# Substitutions in a nanobody modelled against a long-chain-fatty-acid–CoA ligase

The target was a bacterial long-chain-fatty-acid–CoA ligase, or possibly one domain of it.

Target sequence: MDTQASIAALYRQVLEVDDVSADDDFFVLGGNSLLAMRLLELIEQELGVKIPARAFYQGTTVAELSDTVQESLQEVAR

Starting nanobody, numbered sequentially along the chain: QVQLVESGGGLVQAGGSLRLSCAASRYTVLGDVLAWFRRAPGKEREFVAAISWNHDYKYYADSVKGRFTISRDHAKNTVSLQMNSLRPEDTAVYYCAIDVEDTDGDGDEFEAYWGQGTRVTVSA

The predicted pose of the binder on its target:
């Protein structure tokens, strides 16, 4: 599974933007807390992990969130 | 403090329509985005639709695209959700929300101002 590609696709879907790179920030691209709720809802639905708001706020770029999701996936697999 | 009041819920048969409204008392300068979420019995809250207050950007969950339409009325300071082609799966309490300007990000949940909710029941 390519978590970073998945997160970039979710940023495109949630923010309705065409081009998203690994260093793009959710809020700089026009996100807000309500759209972040949707983003994390979709991450749970599609990737199977529940990310709390505090973890998302610690890193809001595609790459940072991908790292958070990958760490969560490793914990679930244990 | 912002107070949000939802209205327009009720009982409707499948295939029918309802129009929900969200009015913000004392809201004049808060966040740019208003959204509708819903919670069905025994399920977690889920996103339904959102609209930017200052721009006309609209966002919809895939499950409601083509059936629901979100709109705003600056003169009345309201946001509405027109719900068409309703299905029993749309049965839920519907909440409007507006984002919190100064979240500190230390909790498990994102902060928002929430209304008390309006109940929608779609009978088969």
């Amino acid at each position: 599974m390519d978590t970073q590609a998945s997160i970039a696709a979710l940023y495109r879907q949630v923010l309705e933007v065409d081009d998203v790179s690994a260093d793009d920030d959710f809020f700089v691209l026009g996100g807000n807390s309500l759209l972040a709720m949707r983003l994390l809802e979709l991450i749970e639905q599609e990737l199977g992990v529940k990310i709390p708001a505090r973890a998302f706020y610690q890193g809001t770029t595609v790459a940072e969130l991908s790292d958070t999701v990958q760490e969560s996936l490793q914990e679930v697999a244990r | 403090q912002v107070q949000l009041v939802e209205s327009g819920g009720g009982l409707v048969q499948a295939g029918g329509s309802l129009r929900l409204s969200c009015a913000a008392s004392r809201y004049t300068v808060l966040g740019d985005v208003l959204a509708w979420f819903r919670r069905a019995p025994g399920k977690e809250r889920e996103f339904v639709a959102a609209i930017s207050w200052n721009h006309d950007y609209k966002y919809y969950a895939d499950s409601v695209k083509g059936r629901f339409t979100i709109s705003r009325d600056h003169a009345k300071n309201t946001v509405s959700l027109q719900m068409n082609s309703l299905r029993p799966e749309d049965t839920a309490v519907y909440y409007c929300a507006i984002d919190v300007e100064d979240t500190d990000g230390d909790g498990d949940e994102f902060e928002a101002y929430w209304g008390q909710g309006t109940r929608v029941t779609v009978s088969a």

All structures and effects described here were computed, with outcomes judged from interface scores rather than by experiment.

## 1. D99->P

The first variant carried D99->P in CDR3 of the binder, and its predicted binding was much weaker than that of the starting design. The aspartate had rested against target L34, whereas the proline variant could not be placed reliably on the target. Proline removes both a charge and a backbone NH and restricts the shape of a loop, so several causes were possible. The starting design remained the running best.

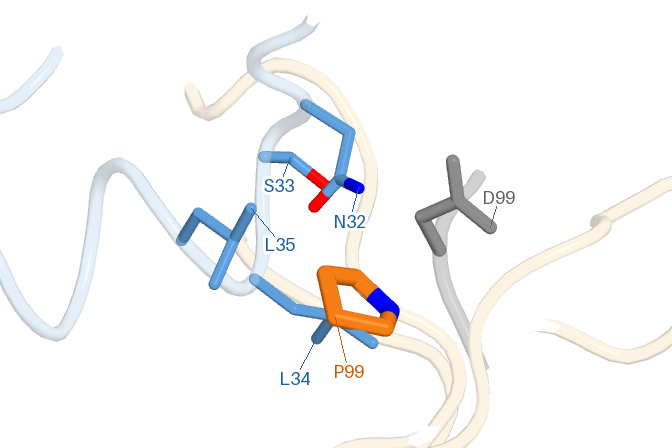
D99->P overlaid on the earlier pose, with the old side chain in gray, the new one in orange and target N32, S33, L34 and L35 in blue. These views use one predicted model apiece and draw its polar contacts as dashes; some don't hold up in repeat predictions, and the text doesn't count them.

## 2. Y59->Q

With Y59->Q in CDR2, predicted affinity decreased sharply. The tyrosine had lain against target E16 and L35, and no dependable complex was obtained with glutamine. The flexible amide presumably gave up the packing of the ring without supplying a useful interaction in return. The substitution was dropped.

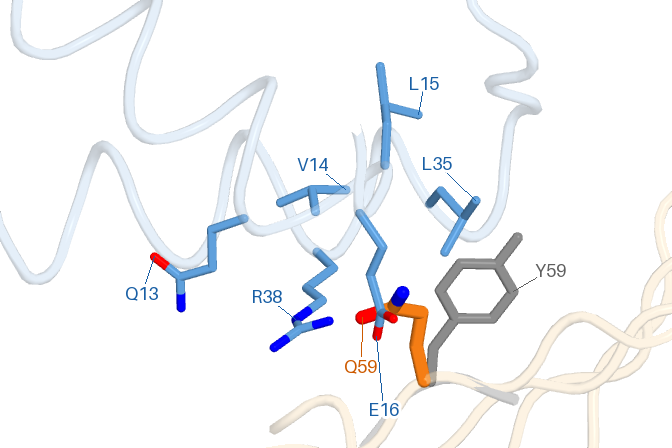
Y59->Q superimposed on the earlier pose, near target Q13, E16, L35 and R38.

## 3. D99->M

The CDR3 substitution D99->M was far inferior to the running best by the score. Methionine might seem a natural partner for target L34, the hydrophobic residue that the aspartate contacted, but the variant had no well-defined binding mode. This suggested that the small size or the charge of binder D99 mattered more than a hydrophobic match.

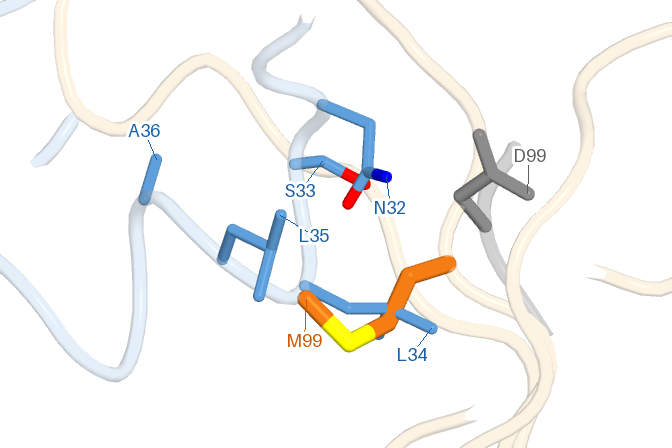
D99->M laid onto the earlier pose, beside target residues N32 to A36.

## 4. D99->Y

Predicted binding was much weaker when the binder carried D99->Y. Tyrosine can form hydrogen bonds and offers a broad face to a leucine, yet no credible arrangement replaced the one in which aspartate met target L34. The ring may have been too bulky, or its neutral hydroxyl a poor substitute for a carboxylate. Aspartate was retained.

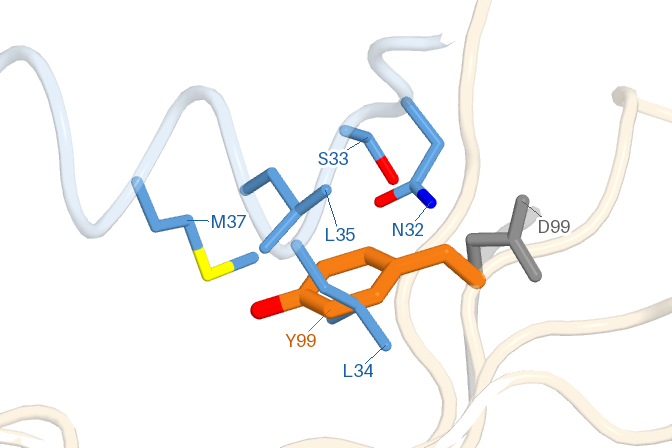
D99->Y overlaid on the earlier pose, with target N32, S33, L34, L35 and M37.

## 5. I98->V

The substitution I98->V, near the beginning of CDR3, left predicted affinity essentially unchanged. Isoleucine had only grazed target L34, and valine did the same. Both are hydrophobic and branched at the beta carbon, so the loss of one methylene group apparently altered little. The running best kept I98.

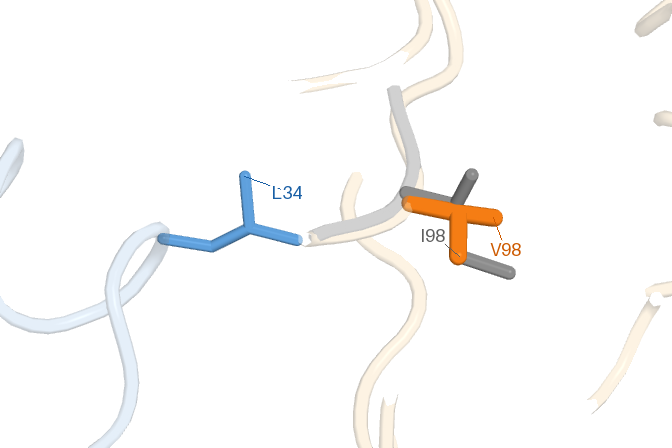
I98->V beside target L34.

## 6. F110->V

A large decrease in predicted affinity followed F110->V in CDR3. The phenylalanine had nestled among the target's helical residues S33, A36, M37, L40, A53, F56 and Y57, a mostly hydrophobic site well suited to an aromatic ring. With valine, the position of the binder became uncertain, probably because the short side chain could not fill that space. The variant was set aside.

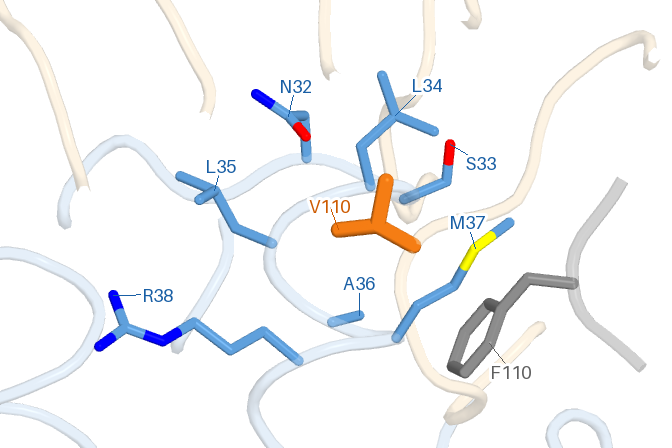
F110->V superimposed on the earlier pose, alongside target residues N32 to R38.

## 7. G107->R

By the score, the CDR3 variant G107->R was about level with the running best. The glycine had formed a main-chain hydrogen bond with the backbone of target R54, whereas arginine leaned against target Y57. Meanwhile, binder D108 lost its contact with target P52 and its backbone hydrogen bond to target A53. The new packing seemed roughly to offset these losses, and the substitution was not carried forward.

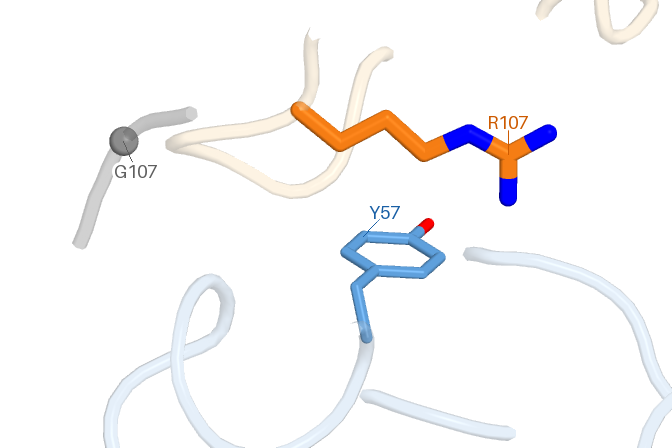
G107->R near target Y57, with the old binder laid onto the new pose.

## 8. E109->W

Introducing E109->W into CDR3 made predicted binding much weaker. The glutamate had made only marginal contact with target A53, so its direct interactions did not explain why the tryptophan variant lacked a reliable fit. A large ring next to binder F110 may have disturbed the loop, or the lost charge may have mattered. The starting design was still the running best.

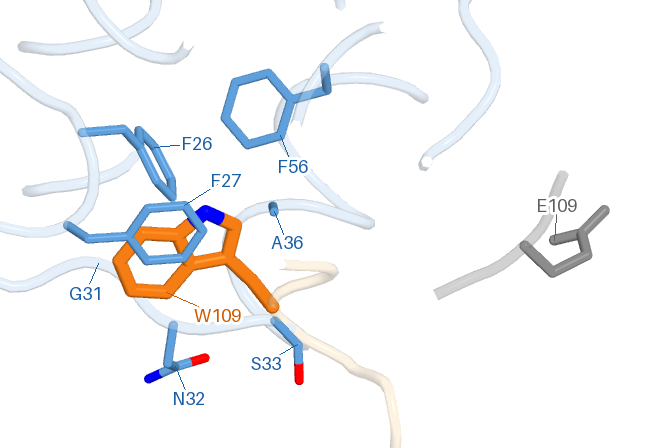
E109->W overlaid on the earlier pose, with target residues including F26, F27, S33 and F56.

## 9. Y59->N

With Y59->N in CDR2, predicted affinity increased. In place of the tyrosine's packing against target E16 and L35, asparagine formed hydrogen bonds to E16 and to the backbone of target Q13. Nearby, binder Y57 gained a hydrogen bond to the backbone of target V14 and took up contact with L35.

Glutamine has the same amide group but had fared badly in variant 2, so length appeared to be decisive. The shorter asparagine probably presented its amide at a suitable distance while leaving room for binder Y57. This variant became the running best.

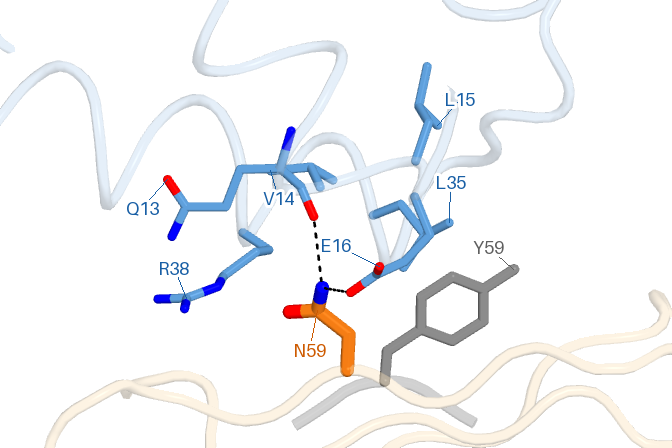
Y59->N among target Q13, V14, L15, E16, L35 and R38.

## 10. F110->L

Made in the design that now carried N59, F110->L was far inferior by the score. Leucine preserved hydrophobic character, but the model no longer settled on a convincing complex. The flat phenylalanine ring had reached from target M37 and L40 across to target F56 and Y57, and a smaller, branched side chain probably could not reproduce that fit.

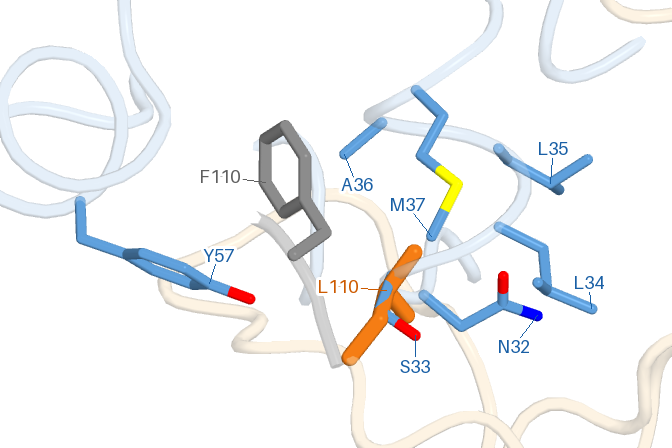
F110->L laid onto the earlier pose, near target S33, A36, M37 and Y57.

## 11. E109->Y

Predicted affinity decreased greatly with the CDR3 substitution E109->Y. Although the glutamate had merely brushed target A53, the tyrosine variant could not be positioned with any certainty. As with tryptophan, an aromatic residue had replaced an acidic one, and an indirect effect on loop shape or charge was more plausible than the loss of so slight a contact. Binder E109 was kept.

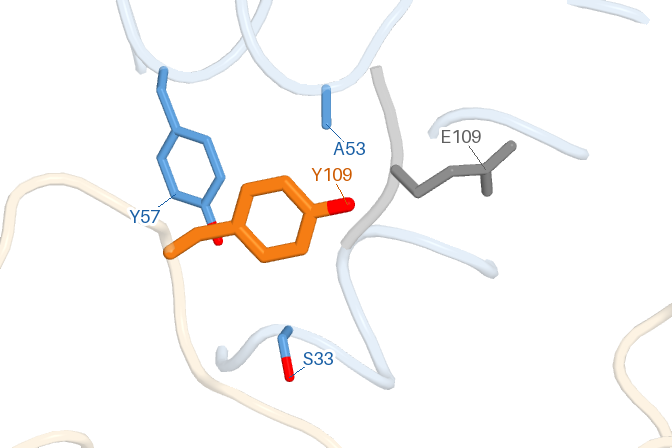
E109->Y superimposed on the earlier pose, with target S33, A53 and Y57.

## 12. F110->V

The substitution F110->V was tried again, this time alongside binder N59, and predicted binding was much weaker than for the running best. Here a modelled complex showed what was lost. Valine only skimmed target S33 and no longer reached target A36, M37, L40, A53, F56 or Y57. Binder A112 gained contact with target L34, but this evidently did not compensate for the vacated hydrophobic site.

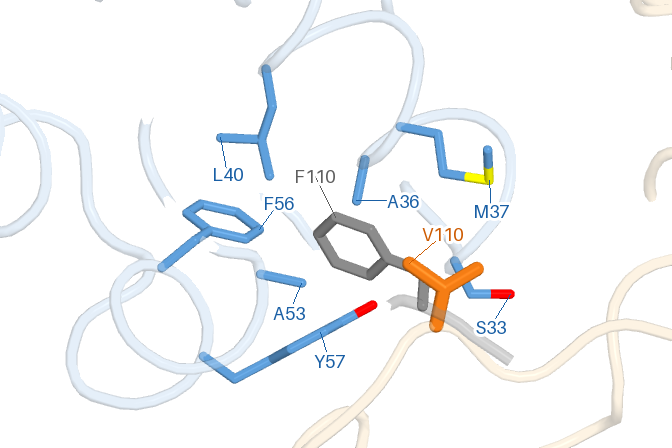
F110->V with target S33, A36, M37, L40, A53, F56 and Y57.

## 13. E111->F

The variant carrying E111->F in CDR3 proved far inferior to the running best by the score. Binder E111 had been linked to target S33 by a backbone hydrogen bond, and no trustworthy placement emerged with phenylalanine. Such a bond can in principle survive a change of side chain, so the added bulk or lost charge may instead have shifted the loop. The substitution was discarded.

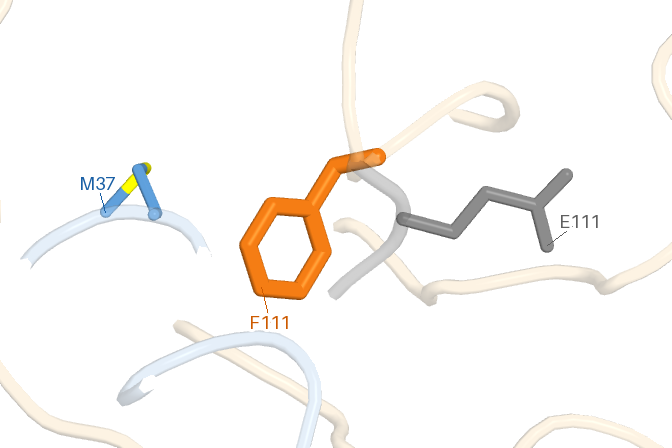
E111->F beside target M37.

## 14. V33->Q

In CDR1, V33->Q produced a steep decrease in predicted affinity. The valine had sat against N32 in a loop of the target, while the glutamine variant had no clear orientation on the target. A compact nonpolar side chain may have suited this spot better than a longer one that needs hydrogen-bond partners. Valine stayed in the running best.

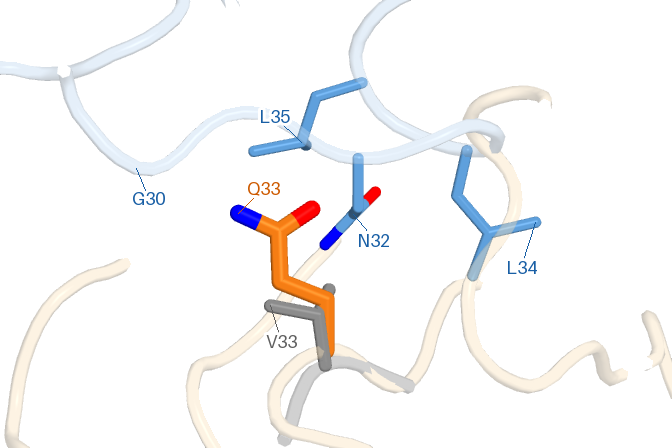
Binder V33->Q overlaid on the earlier pose, near target G30, N32, L34 and L35.

## 15. G107->L

Predicted binding became much weaker with G107->L in CDR3. The glycine's backbone had been hydrogen-bonded to that of target R54, but the leucine complex was too uncertain to interpret. Size alone was an unlikely cause, because arginine had been tolerated, although in the design without N59. A branched hydrophobic residue may have been harder to accommodate in this acidic loop than a flexible, positively charged one. Glycine was retained.

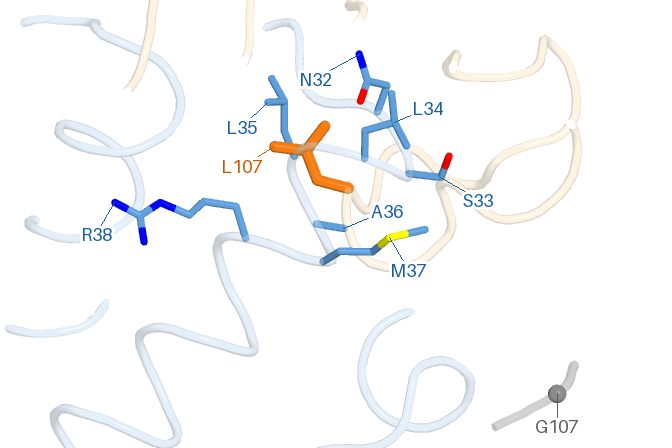
G107->L laid onto the earlier pose, alongside target residues N32 to R38.

## 16. I98->M

The CDR3 substitution I98->M was superior to the running best by the score. Methionine, like isoleucine, made only glancing contact with target L34, so the contacts did not account for the gain. Since beta-branched valine had changed little, one possibility was that an unbranched, flexible side chain let the base of the loop settle more comfortably. The variant, carrying both N59 and M98, became the running best.

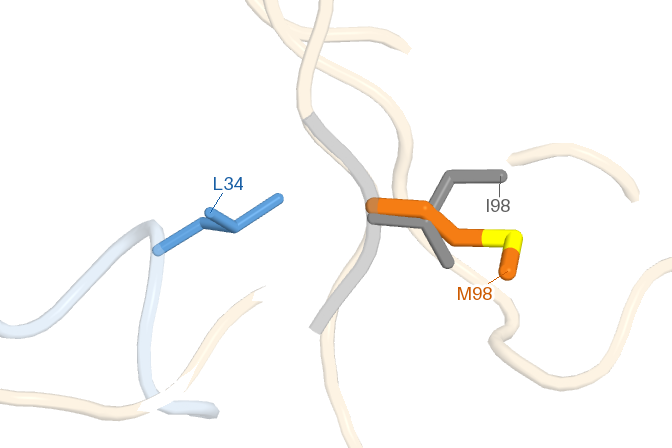
I98->M beside target L34.

## 17. N59->Y

When N59->Y restored the starting residue in CDR2, predicted affinity decreased. In the running best, the asparagine had formed hydrogen bonds with target E16, R38 and the backbone of Q13. Tyrosine instead lay against target L15, E16 and L35, and binder A35, F47 and D108 gained contacts with target L34, L35 and P52, respectively.

Binder Y57, however, lost its hydrogen bond to the backbone of target V14 and its packing with E16 and L35. The arrangement formed by binder N59 and Y57 thus appeared to be worth more than the added packing, in agreement with variant 9. Asparagine was kept.

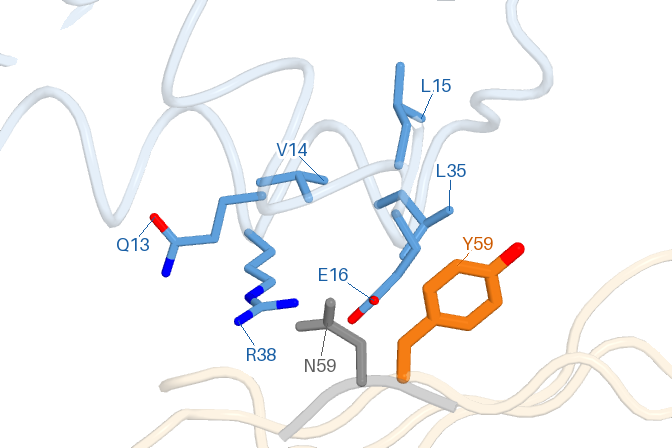
N59->Y among target Q13, V14, L15, E16, L35 and R38.

## 18. D99->Q

With D99->Q in CDR3, predicted binding was much weaker. The aspartate had by now been in contact with target N32 as well as L34, and the glutamine variant yielded no reliable complex. Glutamine is polar but longer and uncharged. Together with the proline, methionine and tyrosine variants, this pointed to a need for a short acidic side chain, although length and charge were not tested separately. The substitution was not adopted.

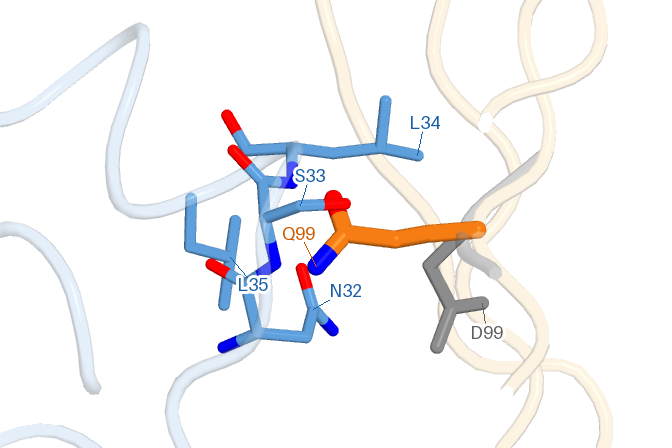
D99->Q superimposed on the earlier pose, with target N32, S33, L34 and L35.

## The best design and what the target favored

The best design overall was variant 16, which combined Y59->N and I98->M. Its predicted binding was much stronger than that of the starting design, and its interface was modelled with moderate confidence.

Final sequence: QVQLVESGGGLVQAGGSLRLSCAASRYTVLGDVLAWFRRAPGKEREFVAAISWNHDYKNYADSVKGRFTISRDHAKNTVSLQMNSLRPEDTAVYYCAMDVEDTDGDGDEFEAYWGQGTRVTVSA

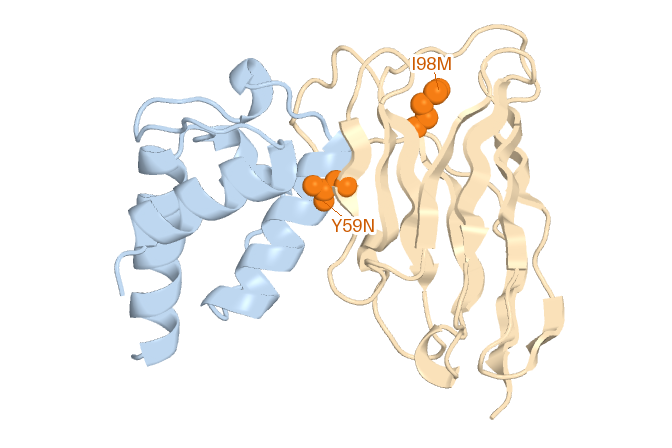
The whole final complex, with the target in pale blue, the binder in pale orange and the side chains changed by Y59->N and I98->M as orange spheres.

The predictions favored an aromatic anchor at binder position 110, where phenylalanine fitted among target A36, M37, L40, A53, F56 and Y57. Near target N32 and L34, they favored compact binder residues, namely aspartate at 99 and valine at 33, with methionine preferred at 98 for reasons the contacts left unclear. Against target Q13, E16 and R38, the preference was for a short hydrogen-bonding amide at binder position 59, accompanied by binder Y57 against target V14 and L35.

Other contacts were present but not tested by substitution. Framework residues F37 and W114 met target M37, framework F47 and Y60 engaged target R38, and salt bridges joined binder E44 to target K50 and binder D108 to target R54.

The predictions argued against smaller aliphatic residues at binder position 110, aromatic replacements for the glutamates at 109 and 111, glutamine at 33 or 59, leucine at 107 and every replacement tried at 99. Overall, they favored keeping the CDR3 phenylalanine and its acidic neighbors intact while meeting the target's polar edge with well-placed hydrogen bonds.